# Shaping a Minibinder Against an ANTAR Domain-Containing Protein

A glutamine stood at the heart of this site, a polar side chain on a helix rich in methionines. It belonged to our target, an ANTAR domain-containing protein, and facing it was a minibinder of 92 residues.

Here was the target: MELDQSGAAGAEVSVEERAEEQKLIRRLQLMMNMVMQVIAQDASLTVDDASQMIADSRKAALAMFPGKELAYDLIWKPRFQRLMRERFRIM

And here was the starting binder: SRAEIIRVAVRIFLKVDDDDDFDAAEKLARSAPDEKVRKNYLELVESFKAMDAAGAAERAGKAPPGWPGDFPKLSPDVVSLARAIFKALFAQ

Every structure and outcome here was computed, and none was measured. Each mutant made two swaps in the current lead, meaning the best binder so far, and was judged against it.

## The long loop and the flanking helices

The first mutant combined W67K and V79K, and for binding to the target, the pair was predicted to be highly detrimental. In the binder's long loop, W67 had rested against target M36, R79, R82 and L83 and hydrogen-bonded to E86. Lysine held none of these contacts. On helix 4, K79 kept valine's contacts with target Q41 and D42 and added a hydrogen bond, so the missing indole ring seemed the likelier cause.

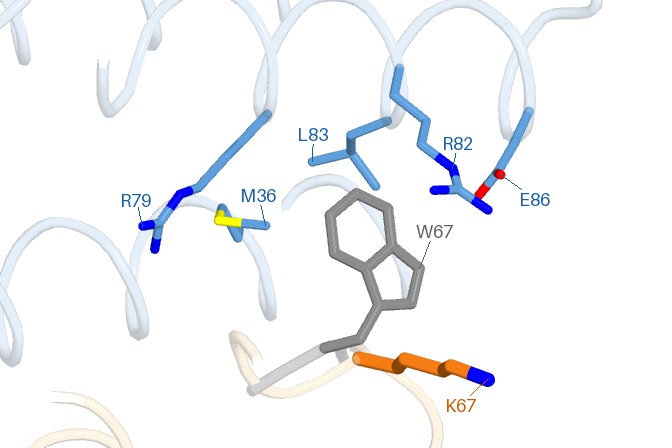
W67K beside target M36, R79, R82, L83 and E86, with the old side chain gray, the new one orange and the target's residues blue. In every panel, a dashed line is a polar contact in that particular model; the text goes by what most predictions agree on, which may be fewer bonds.

The mutant with L14F and D18E was expected to leave the binder better able to bind. Both swaps lay on helix 1. Position 14 kept its backbone hydrogen bond to target R27, and position 18 still only grazed target R26. Farther off, binder F86 gained contact with target S57, but the contacts offered little explanation. This became the current lead.

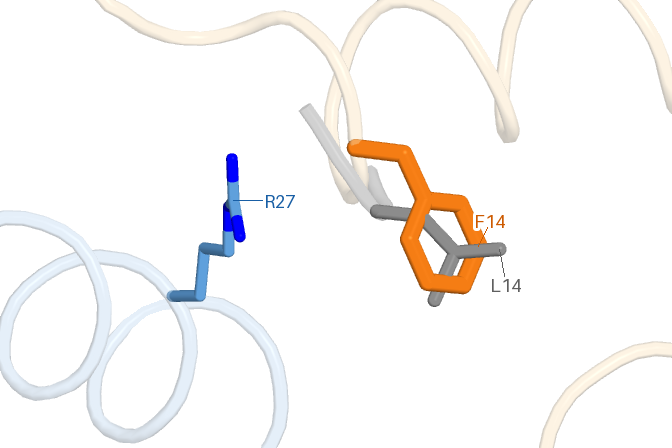
L14F beside target R27.

Next came E18D with A82Y, and the prediction was reduced affinity. On helix 4, alanine had scarcely reached target M34 and V38, whereas tyrosine pressed against both, and against Q37. Meanwhile, binder M51, P68 and P72 all lost contacts with that glutamine. Position 18 stayed peripheral, so perhaps the large ring crowded its neighbors away.

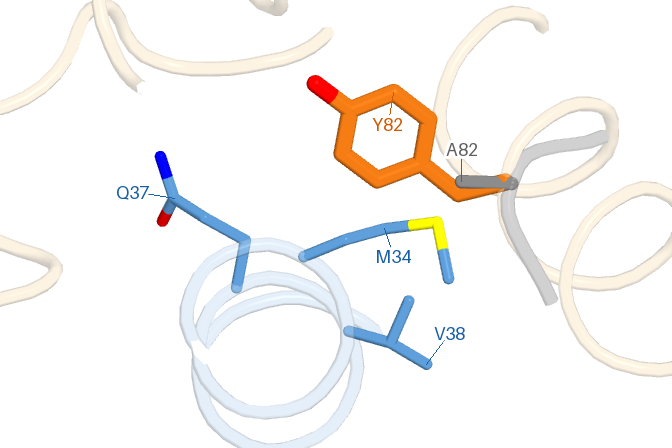
A82Y with target M34, Q37 and V38.

## Around the target's central helix

Once M51L and A91K were introduced, the modelled interaction strengthened. On helix 3, leucine kept methionine's contacts with target N33, M34 and Q37 and added a backbone hydrogen bond to N33. Binder S47 and P72 gained hydrogen bonds to target Q37 and Q41, respectively. At the binder's tail, A91 had brushed target D56, while lysine found no lasting partner. The less flexible leucine may have seated the helix better, though it was never tested alone. Both swaps were carried forward.

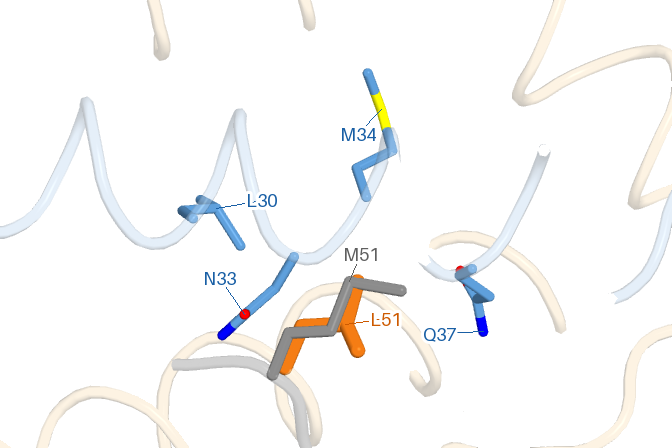
M51L among target L30, N33, M34 and Q37.

With P72T and L74N, binding was expected to be far poorer. These loop positions had made backbone hydrogen bonds to target Q37 and Q41, and L74 had also leaned on Q37. The mutant could not be placed reliably on the target, so its contacts were unknown. Proline restricts a backbone, and losing it along with a hydrophobic neighbor plausibly loosened the loop.

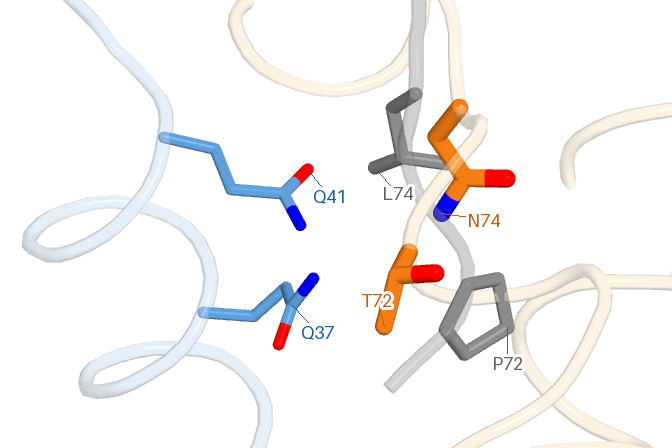
P72T and L74N with target Q37 and Q41.

Then it was the turn of F48Y and F86L: predicted binding held about level. On helix 3, tyrosine met target M34 just as phenylalanine had. On helix 4, F86 had touched target V35 and M53, while leucine touched M34, V35 and V38. One hydrophobic arrangement apparently stood in for another, and the current lead stayed.

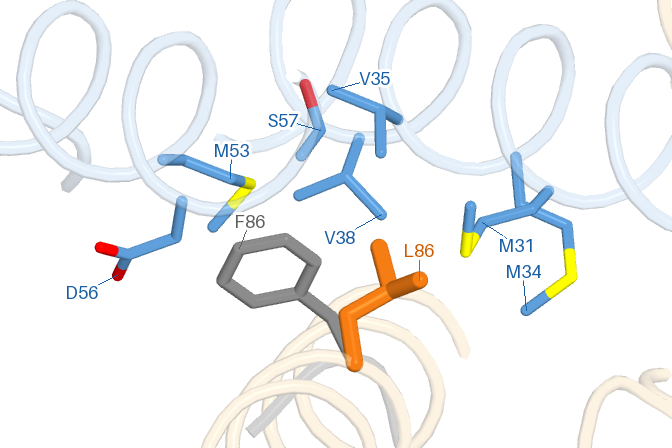
F86L amid target residues including M34, V35, V38 and M53.

For predicted binding, V16D with G55N was strongly detrimental. V16, on helix 1, had skirted target E20, K23 and R27, and aspartate put a negative charge near that glutamate. On helix 3, glycine had hardly met target Q29 and N33. Asparagine contacted both, but binder L51 lost its hold on target N33, M34 and Q37. Repulsion, crowding or both could have been responsible.

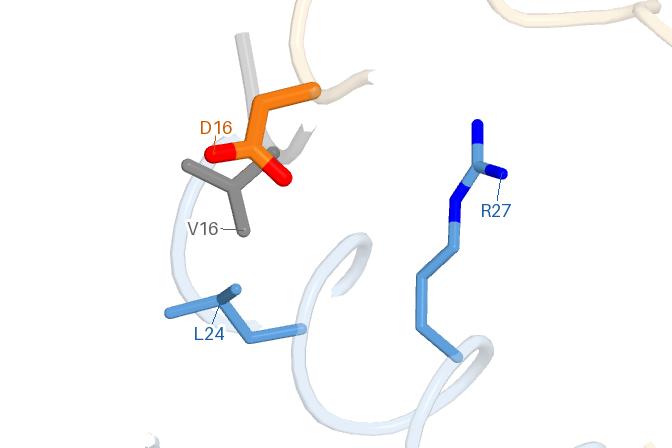
V16D near target L24 and R27.

The mutant carrying F48I and F71I was predicted to be much less able to bind. Position 48 shifted from target M34 to L30. In the loop, F71 had spanned target N33, M36 and Q37, but isoleucine reached only Q37. Binder P65 and W67 also came away from target R79. Shorter, branched side chains probably could not cover the same surface as the flat rings.

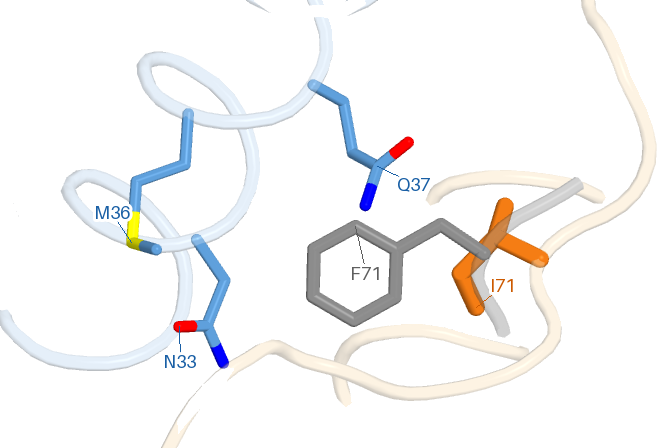
F71I with target N33, M36 and Q37.

The computed verdict on K15E with A82F was a large drop in affinity. On helix 1, position 15 only skimmed target R27 with either charge. F82 reached target M34, Q37 and V38, as tyrosine had, while binder S47 and L51 lost their hydrogen bonds to the target. Both rings tried in place of this alanine had thus coincided with lost contacts nearby, suggesting limited room, although neither was tested alone.

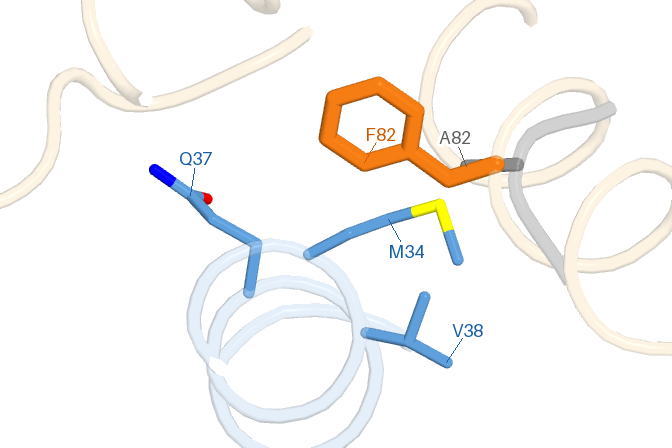
A82F against target M34, Q37 and V38.

## The loop and the target's arginines

Once L51M and W67Y went in, the modelled interaction weakened. Methionine kept leucine's neighbors but gave up the backbone hydrogen bond to target N33. Tyrosine touched only target M36, leaving behind tryptophan's contacts with R79, R82, L83 and E86. A broad indole suits the long side chains and flat charged ends of arginines, and the smaller ring may have covered them less well. Either swap could have contributed.

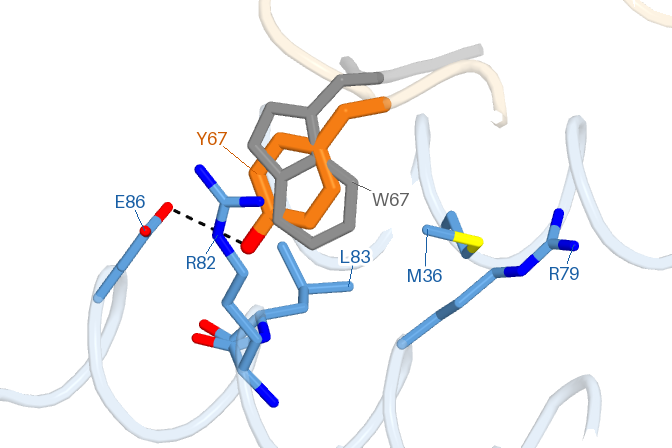
W67Y with target M36, R79, R82, L83 and E86.

With E58G and P65G, predicted binding was much poorer. E58, on helix 3, had formed a hydrogen bond to target Q29 and a salt bridge to R79, while the loop's P65 lay against that same arginine. The glycines kept almost none of this, and binder W67 lost its contact with target R79 and its hydrogen bond to E86. Added backbone flexibility probably compounded the loss of the side chains.

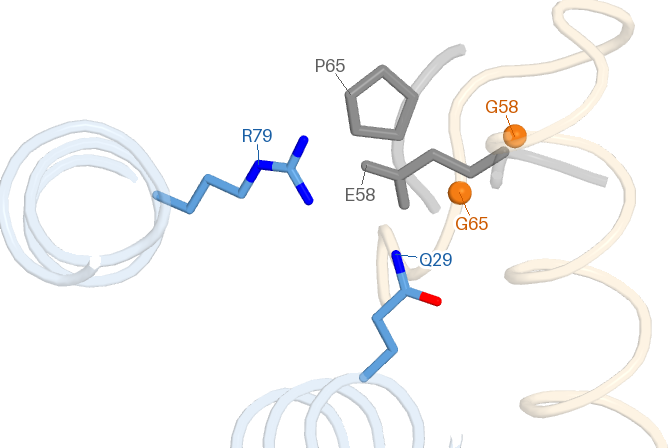
E58G and P65G beside target Q29 and R79.

For W67Y with F71Y, the prediction was that binding worsened sharply. This time Y67 retained target R82, L83 and the hydrogen bond to E86, though it missed R79. Y71 kept target Q37 but lost N33 and M36, as isoleucine had. That suggested a close fit for phenylalanine at position 71, where even an added hydroxyl might be awkward.

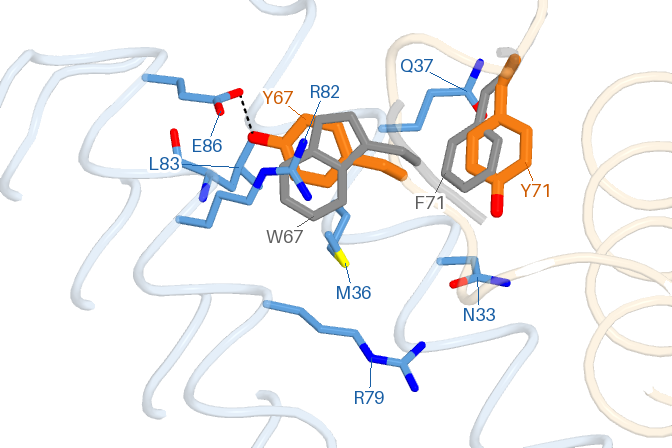
W67Y and F71Y with target N33, M36, Q37, R79, R82, L83 and E86.

## From the edges of the site to its middle

For binding to the target, E18K with F90L was predicted to be roughly neutral. Position 18 had no stable partner before or after its charge was reversed. On helix 4, F90 had touched target M31, D56, S57 and A60, and leucine retained only D56. Binder D17 gained a salt bridge to target K23, and binder V79 reached target V38, which may have compensated. The current lead was kept.

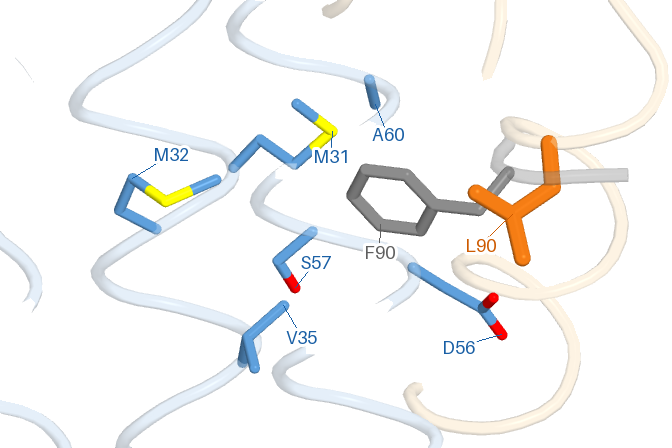
F90L among target residues including M31, D56, S57 and A60.

The R59D and P72L mutant was expected to be far less able to bind. On helix 3, aspartate kept the hydrogen bond to target Q29 and removed a positive charge near R26, but lost arginine's packing there. Leucine in the loop kept the backbone bond to target Q41 and dropped the one to Q37. Binder S47, L51 and E58 lost hydrogen bonds too. Any relief from charge repulsion was apparently outweighed.

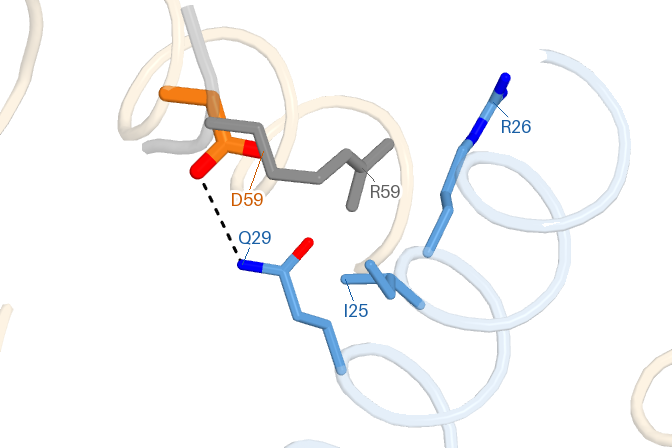
R59D near target I25, R26 and Q29.

L51A with W67Y came out as affinity-reducing in the prediction. Alanine preserved the backbone bond to target N33 and contact with M34, but lost leucine's packing against N33 and Q37, as might be expected of a lone methyl group. Tyrosine hydrogen-bonded to target E86 and the backbone of R82 and L83, yet again missed R79. The extra hydrogen bonds did not appear to make up for smaller side chains.

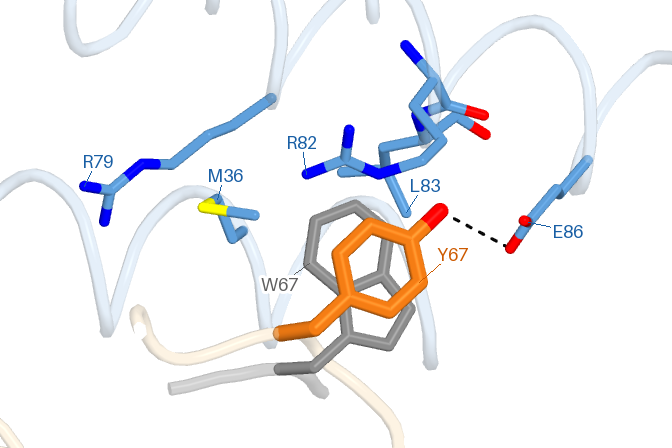
W67Y alongside target M36, R79, R82, L83 and E86.

Once S31E and K91A were introduced, the computed interaction strengthened. Position 31, on binder helix 2, had no lasting target contact as either residue. Nor had K91, and the restored alanine merely brushed target D56. Binder V79 gained target V38, while binder F90 lost target D56 and S57. These contacts did not explain the improvement. Both swaps were kept.

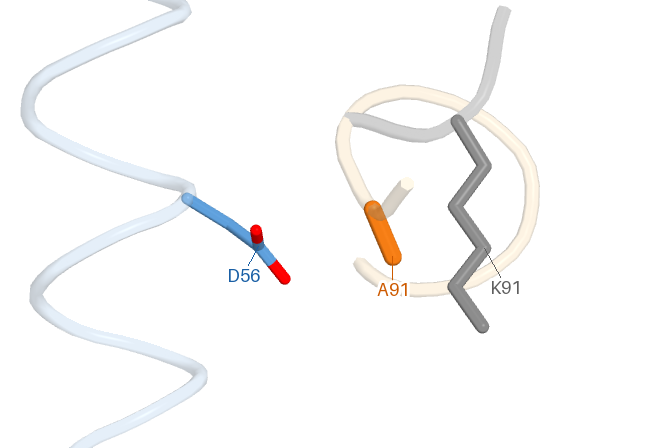
K91A beside target D56.

## The interface as a whole

That mutant was the best overall, with far better predicted binding than the start and a confidently modelled interface. It differed from the start by L14F, D18E, S31E and M51L.

Here was its sequence: SRAEIIRVAVRIFFKVDEDDDFDAAEKLAREAPDEKVRKNYLELVESFKALDAAGAAERAGKAPPGWPGDFPKLSPDVVSLARAIFKALFAQ

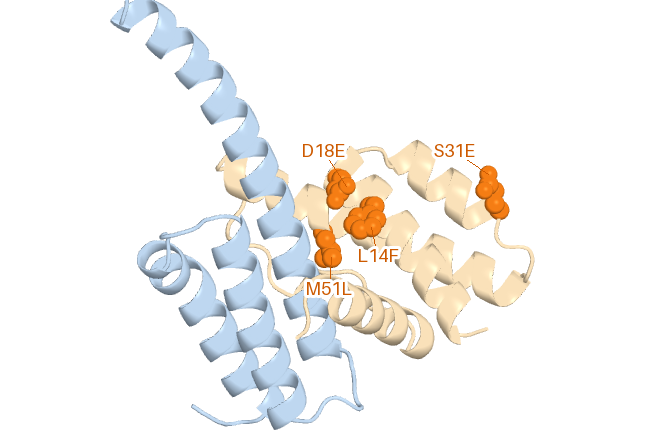
The whole final complex, with the target pale blue, the binder pale orange and the side chains that differ from the start as orange spheres.

So what did this target want? Remembering that the swaps always came in pairs, the predictions favored leucine at binder position 51 and phenylalanine at 71, both against the target helix bearing N33 and Q37. They favored tryptophan at 67, lying across target R79, R82 and L83, with binder E58 pairing with the first of those arginines. They also favored keeping P65, P72 and L74 in the loop. Binder R83 formed salt bridges to target D42 and D49, but was never varied.

The predictions tolerated tyrosine at binder position 48 and leucine at 86 or 90. They went against mutants that put rings at 82, combined an acid at 16 with a larger residue at 55, or gave up the loop's prolines. Above all, they favored preserving the fit around that central target glutamine, Q37, over adding new contacts at its expense.